Researcher: The target is subunit D of a putative bacterial 1,2-phenylacetyl-CoA epoxidase, possibly just one domain of it, and the binder is a nanobody.

Target sequence: MNQKHDESDQDPAASSKLTREDMLDVLRNVIDPDLQMNIVDLGLVYEVEHLDDGRVAVKMTLTTPHCPYGPALIAEVKAMLMMVRGVAGVQVDLVWDPPWGTDRLTEEGRLALGLDI

Starting nanobody: QVQLVESGGGLVQPGGSLRLSCAASGFTFDDYAIAWFRQAPGKEREGVSWLIIITGKTTYVDSVKDRFTISRHNANNTVYLQMNMLKPEDTAIYYCAALDLDPEEEGEFSSLYWGQGTQVTVSS

This is the structural model for those sequences.
Amino acid sequence: MNQKHDESDQDPAASSKLTREDMLDVLRNVIDPDLQMNIVDLGLVYEVEHLDDGRVAVKMTLTTPHCPYGPALIAEVKAMLMMVRGVAGVQVDLVWDPPWGTDRLTEEGRLALGLDI
Amino acid sequence: QVQLVESGGGLVQPGGSLRLSCAASGFTFDDYAIAWFRQAPGKEREGVSWLIIITGKTTYVDSVKDRFTISRHNANNTVYLQMNMLKPEDTAIYYCAALDLDPEEEGEFSSLYWGQGTQVTVSS
């Protein structure tokens, strides 16, 4: 719903807290170099939460435990989220349970990689 | 102790250029990203660009792509923001910030350390 009006546009603090989808949209800018696909559509982002104090907590994984690009991906996740208004800090936890598999791809990810839906 | 000192701000005509500098000290440079933020009058501070020091990877907000370039000097801990084709809407206080990317323990929150800011004014 579009509600831009002269007199009604004075709620500057109404949405300082990001939604899960807002944060996922930001993280779609982070590309896994092995599969050349964003980490959200690969299903690498398990949890993301914007806390009441402005911090963002991320739980994510990698396609393999031996991925040499892990530290660089974590750095990109942190940098991308810290650029967003209202983010006071970022924590990224690398997790292995549940293990990643192609069953975690989004529908978009399956289509992009040519896998059966 | 992390210290960031900005310089290079000033008054410039539309279409002009300025180069901002951020001199950084008090930390292991490779463990950080260096960012530029800006705050226009009456607005909240917003991110402009970042540089991940160890990989050299950069990013920019869409409004400054192809006009601004973030870079570093190899011989010292200085990060630059080259601003070309400046517009009145680029008028703001520009802040250098440092983000700790590698706390020894995974799961620690990374937060920003801030410089004092430098004023950029683009007069129309």

Where does it sit?

Modeller: Against a target helix carrying Ala75, Lys78, Ala79, Met82 and Met83, and the neighbouring strand from Gly89 to Asp93. The binder's CDR2 and framework meet the helix, while CDR3 reaches across to the strand. Numbering runs sequentially along each chain, without an antibody scheme. All the structures and binding effects here are computed, not measured.

Researcher: The starting design is our baseline, and each round mutates the baseline of the moment. Are Pro103Ala, Gly107Pro and Phe109His together likely to make the binder stickier?

Modeller: No, it is predicted to be less sticky. In CDR3, Phe109 lies across the target's Arg55, Val56, Ala57, Val90 and Gln91, whereas the smaller, more polar histidine finds no lasting contact. Pro107 rests against the target's Gln91 but lacks glycine's backbone hydrogen bond to Asp93, and Ala103 loses a faint touch on Lys78. The binder also repositions, so no single mutation can be blamed.

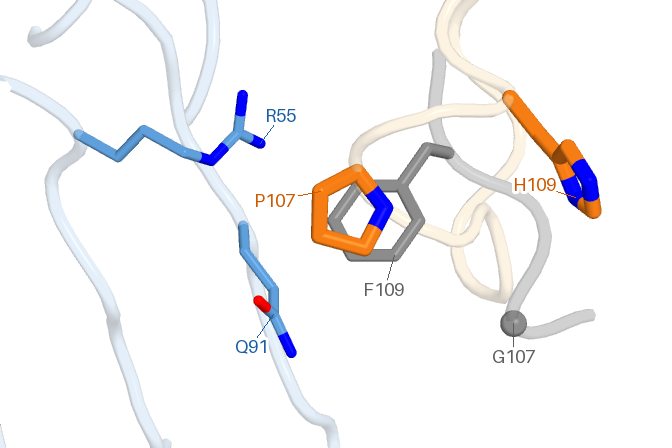
Phe109His and Gly107Pro near the target's Arg55 and Gln91, with the old binder laid onto the new pose, old side chains gray, new ones orange and target residues blue. In every panel, a dashed line is a polar contact in that particular model; the text goes by what most predictions agree on, which may be fewer bonds.

Researcher: If the binder carried Glu105Ser, Glu106Ile and Leu112Phe, all in CDR3, would binding get stronger?

Modeller: No, it is expected to weaken. Ser105 only grazes the target's Lys78, Ile106 gains contact with Ile74, and Phe112 meets Met82 as leucine does. Meanwhile the binder's Phe109 slips off Ala57, Val90 and Gln91 toward Gly89. That may outweigh the gains, which include a backbone hydrogen bond from Gly107 to the target's Val92.

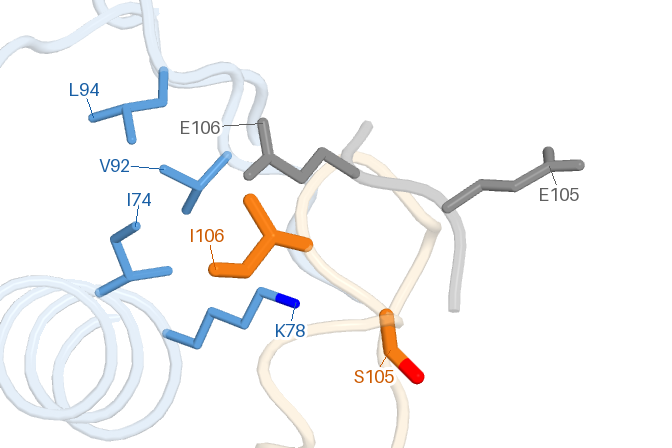
Glu106Ile and Glu105Ser with the target's Ile74, Lys78, Val92 and Leu94.

Researcher: Should a variant with Asp100Ala, Leu101Tyr and Gly107Gln bind worse than the baseline?

Modeller: Yes, the prediction is worse. Leu101 nestles against the target's Ala75 and Lys78, with a backbone hydrogen bond to the lysine, and Gly107 bonds to Asp93. None of the new CDR3 residues holds a stable contact, and the binder moves. The loop seems to lose its footing on both helix and strand.

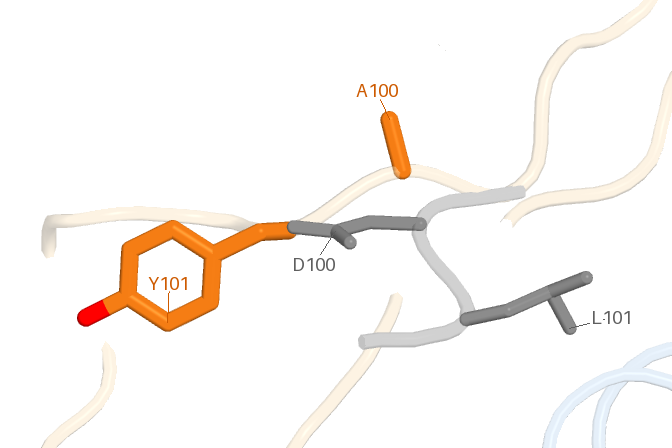
Leu101Tyr and Asp100Ala, with the old binder laid onto the new pose and no target residue near enough to draw.

Researcher: Compare the baseline with a variant carrying Trp50Met, Glu108Gln and Leu112Phe. Which binds more tightly?

Modeller: The variant, by prediction, so it becomes the baseline. In CDR2, Met50 keeps tryptophan's contacts with the target's Ala79 and Met83 while giving up Met80. The binder's Ala35 now reaches Met83, Ile52 moves from Ala75 to Ala79, and Lys57 hydrogen-bonds to the backbone of the target's Asn29. Gln108 and Phe112 make the same contacts as their predecessors. A slimmer residue 50 may let the helix settle better, but this round cannot apportion credit.

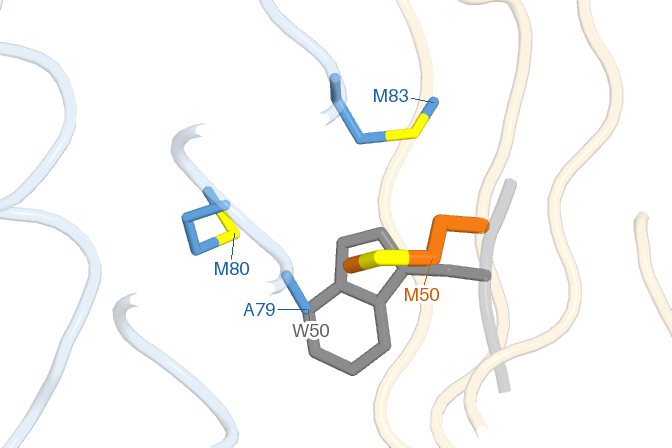
Trp50Met beside the target's Ala79, Met80 and Met83.

Researcher: Is Leu101Arg likely to make the binder stickier?

Modeller: No, likely less sticky. Leucine sits against the target's Ala75, which arginine hardly reaches, and the binder's Leu99 and Ala35 lose Met82 and Met83 respectively. A long, positive side chain probably suits neither that small nonpolar patch nor the nearby Lys78.

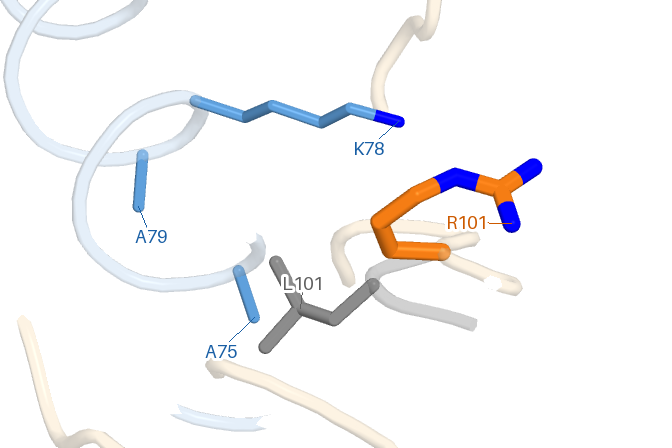
Leu101Arg with the target's Ala75, Lys78 and Ala79.

Researcher: With Ala35Asn in CDR1, would binding get stronger?

Modeller: No, it weakens in the model. Alanine fits against the target's Met83, while asparagine only skims Met83 and Ala79, and the binder's Lys57 loses its bond to Asn29. A larger, polar amide is plausibly a poor match for this greasy spot.

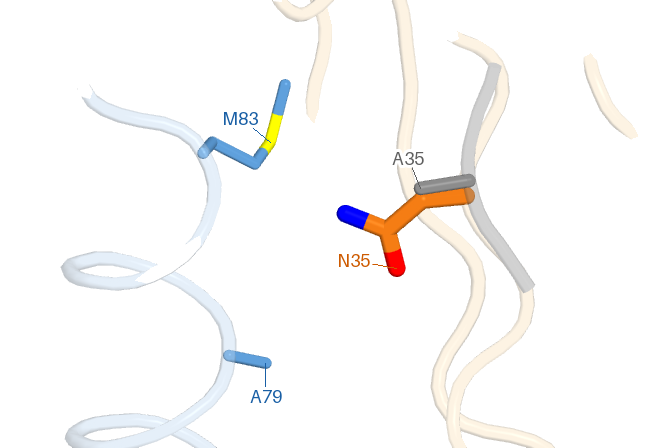
Ala35Asn next to the target's Ala79 and Met83.

Researcher: Should Phe109Glu bind worse than the baseline?

Modeller: Yes, it is computed to be worse. The ring covers the target's Arg55, Gly89 and Val90, but glutamate keeps only Arg55, and forms no salt bridge with it. This surface appears to reward broad coverage more than an opposite charge.

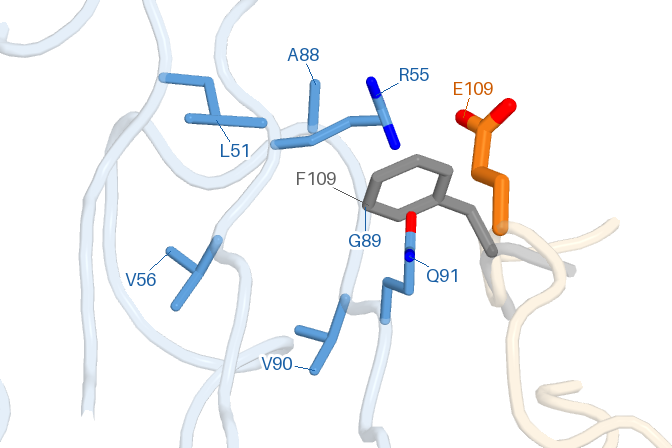
Phe109Glu among the target's Leu51, Arg55, Val56 and Ala88 to Gln91.

Researcher: Which binds more tightly, the baseline or a variant with Met50Trp, Gln108Leu and Ser111Ile?

Modeller: The predictions favor the baseline. Trp50 regains the target's Met80, but the binder's Thr59 loses that residue, Ala35 loses Met83, and Lys57 loses Asn29. Leu108 and Ile111 stay at the fringe of the interface, so their added hydrophobic surface seems to find little use.

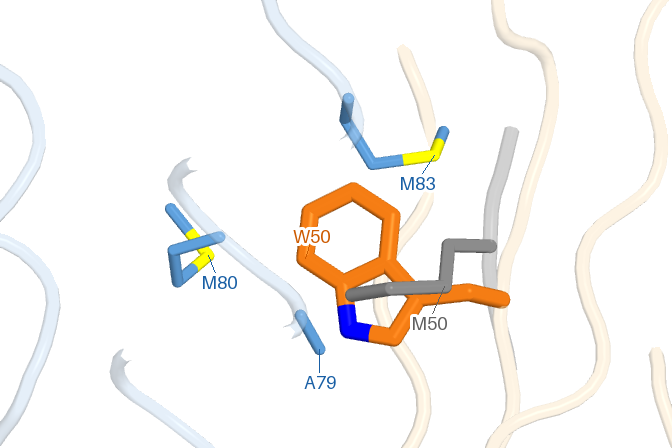
Met50Trp with the target's Ala79, Met80 and Met83.

Researcher: Are Met50Trp, Ser110Asp and Phe112Leu likely to make it stickier?

Modeller: No, less sticky is the expectation. Asp110 keeps the backbone hydrogen bond to the target's Val90 and adds a salt bridge to Lys78, Trp50 bonds to the backbone of Ala79, and Leu112 still meets Met82. Yet the binder's Ala35 and Lys57 again lose Met83 and Asn29. The new polar contacts seem not to compensate, though the aspartate's own effect is unresolved.

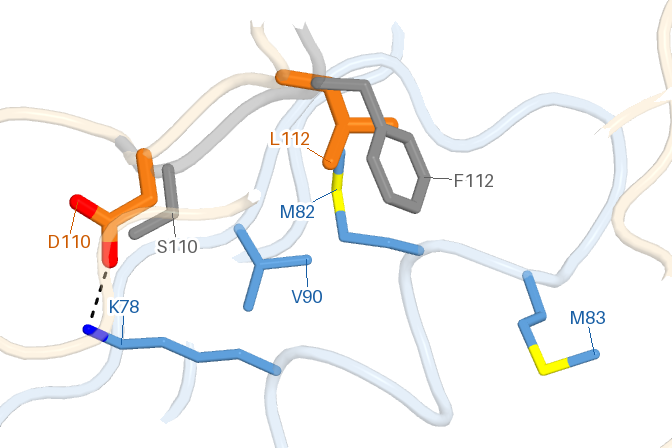
Ser110Asp and Phe112Leu with the target's Lys78, Met82, Met83 and Val90.

Researcher: If the binder carried Phe109Trp, would binding get stronger?

Modeller: Yes, it is predicted to strengthen, and Trp109 joins the baseline. Phenylalanine touches the target's Arg55, Gly89 and Val90, whereas the larger indole spreads over Leu51, Arg55, Val56, Ala57, Val90 and Gln91. The binder's Leu101 also recovers its backbone bond to Lys78, although Lys57 lets go of Asn29. Wider coverage is the likely benefit, consistent with the glutamate result.

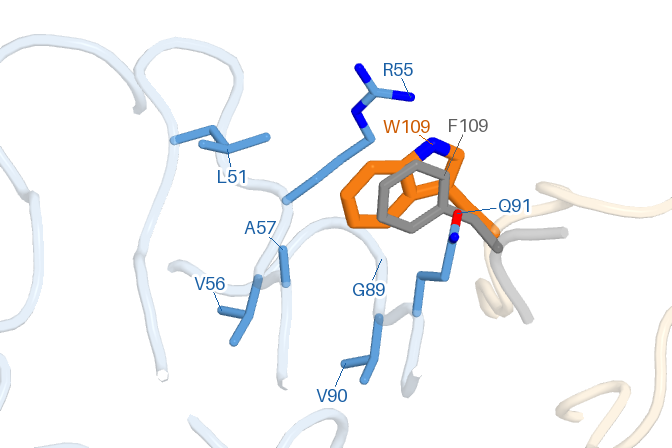
Phe109Trp against the target's Leu51, Arg55 to Ala57 and Gly89 to Gln91.

Researcher: Should Leu101Val bind worse than that baseline?

Modeller: No, it is expected to bind better, so Val101 is carried forward. Valine keeps the contact with the target's Ala75 as the binder resettles. The backbone hydrogen bond from residue 101 to Lys78 gives way to bonds from the binder's Asp100 and Asp102, and Leu99 leans against that lysine too. The shorter side chain may let CDR3 wrap Lys78 more closely, apparently offsetting Trp109's loss of Leu51, Val56 and Ala57.

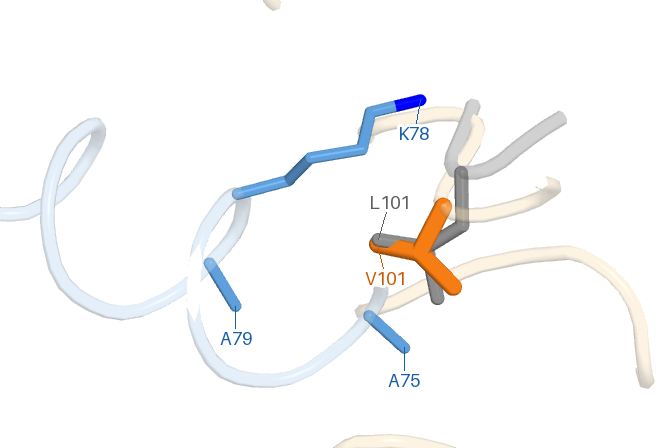
Leu101Val with the target's Ala75, Lys78 and Ala79.

Researcher: Compare Met50Trp alone with the baseline. Which is tighter?

Modeller: The baseline, as modelled. Tryptophan keeps the target's Ala79 and Met83 and adds Met80, with nothing lost elsewhere, so the contacts don't explain it. The isolated mutation does show that methionine is preferred here, perhaps because the rigid ring fits the helix less comfortably.

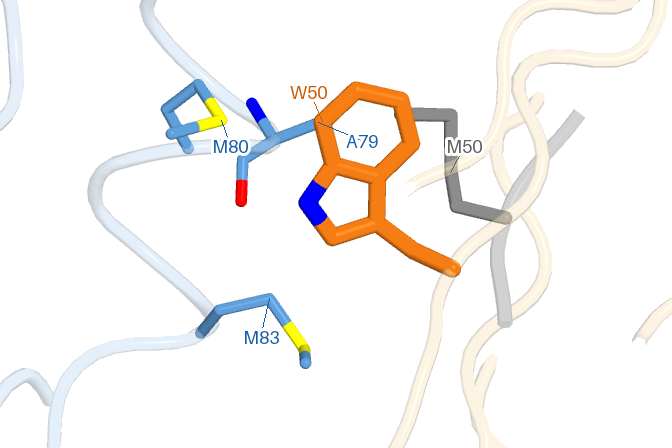
Met50Trp alone, beside the target's Ala79, Met80 and Met83.

Researcher: Is Glu106Ile by itself likely to make the binder stickier?

Modeller: No, likely unchanged, and the baseline stands. Glutamate just brushes the target's Asp93, while isoleucine lies against both Asp93 and Ile74. However, the binder's Asp100 and Gly107 lose their backbone bonds to Lys78 and Asp93, so gains and losses may cancel.

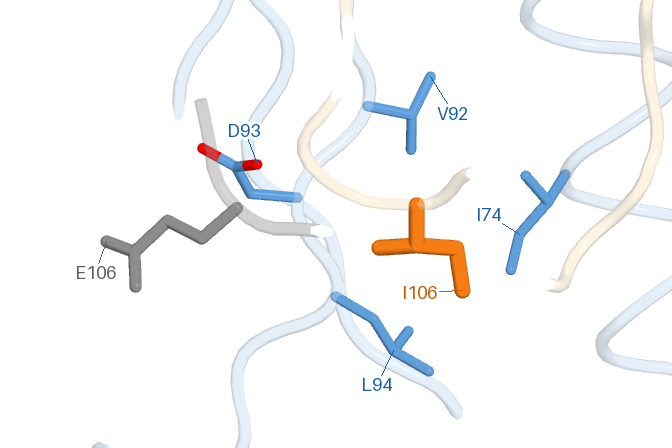
Glu106Ile near the target's Ile74, Val92, Asp93 and Leu94, with the old binder laid onto the new pose.

Researcher: With Thr55Leu, Glu104Tyr and Ser110Leu, would binding get stronger?

Modeller: No, it is predicted to become far weaker. Tyr104 forfeits glutamate's salt bridge to the target's Lys78. Leu110 keeps the backbone bond to Val90 but replaces serine's hydrogen bond to Lys78 with nonpolar contact. The binder shifts, and its Asp100 loses the lysine too, while Leu55 settles against the target's Ala72. Stripping polar partners from a charged group is the probable cost, though the mutations are not separated.

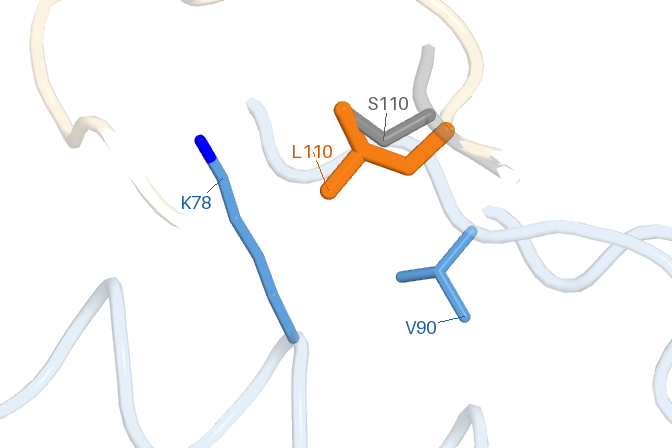
Ser110Leu with the target's Lys78 and Val90.

Researcher: Should Thr55Lys, in CDR2, bind worse than the baseline?

Modeller: Yes, worse according to the model. Threonine scarcely meets the target's Ala72, whereas lysine rests on it and forms a salt bridge with Glu76. But the binder moves, and its Asp100 and Gly107 lose their backbone bonds to Lys78 and Asp93. Since the binder's Lys57 already pairs with Glu76, another lysine may add too little to repay that.

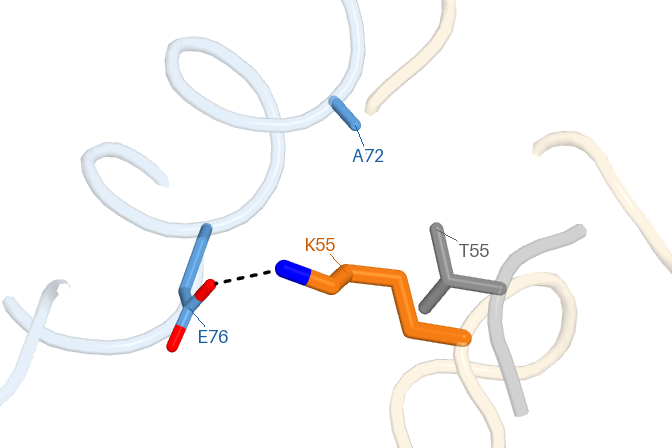
Thr55Lys with the target's Ala72 and Glu76.

Researcher: Which binds more tightly, Met50Leu or the baseline?

Modeller: Neither; their predicted binding looks equivalent, so Met50 stays. Leucine meets the target's Ala79 and Met83 just as methionine does, suggesting that either medium-sized hydrophobic side chain serves.

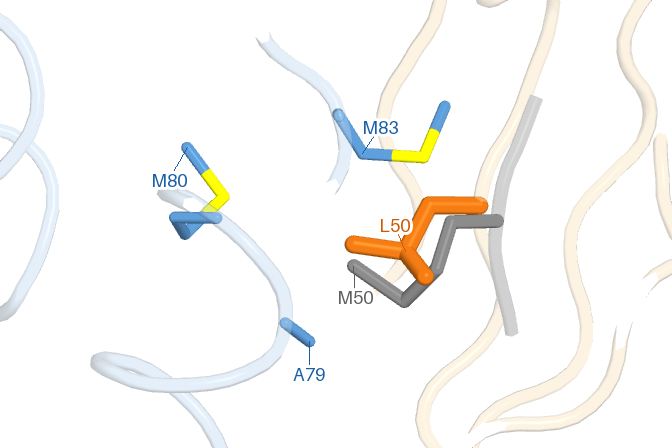
Met50Leu with the target's Ala79, Met80 and Met83.

Researcher: Which design comes out best overall?

Modeller: The one carrying Trp50Met, Leu101Val, Glu108Gln, Phe109Trp and Leu112Phe. Its predicted binding is far better than the starting design's, and its interface is modelled with confidence.

Final nanobody: QVQLVESGGGLVQPGGSLRLSCAASGFTFDDYAIAWFRQAPGKEREGVSMLIIITGKTTYVDSVKDRFTISRHNANNTVYLQMNMLKPEDTAIYYCAALDVDPEEEGQWSSFYWGQGTQVTVSS

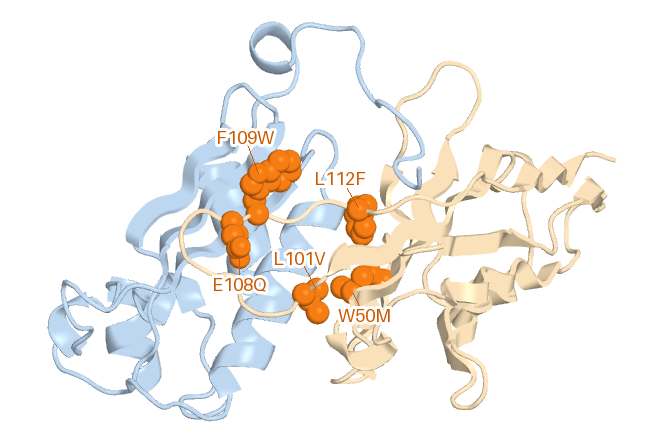
The whole final complex, with the target pale blue, the binder pale orange and side chains that differ from the start as orange spheres.

Researcher: So what does this target want from a binder?

Modeller: Along the target helix, the predictions favor modestly sized nonpolar side chains: alanine at binder position 35 and methionine or leucine at 50 against Met83, and valine at 101 against Ala75. At 109 they favor a broad aromatic, tryptophan being the best tried, over Arg55 and the neighbouring strand.

They also favor surrounding the target's Lys78 with polar partners, namely the binder's Glu104, Ser110 and the backbone at 100 and 102, while Gly107 and Ser110 hold the strand through backbone bonds. The binder's Phe37 and Phe112 cover Met83 and Met82, and its Glu44 and Lys57 pair with Arg85 and Glu76, though none of these is tested alone.

The predictions disfavor asparagine at 35, tryptophan at 50, arginine at 101 and glutamate at 109. An extra contact or salt bridge brings no predicted gain in the rounds where CDR3 pays for it with its backbone hold on Lys78 and Asp93.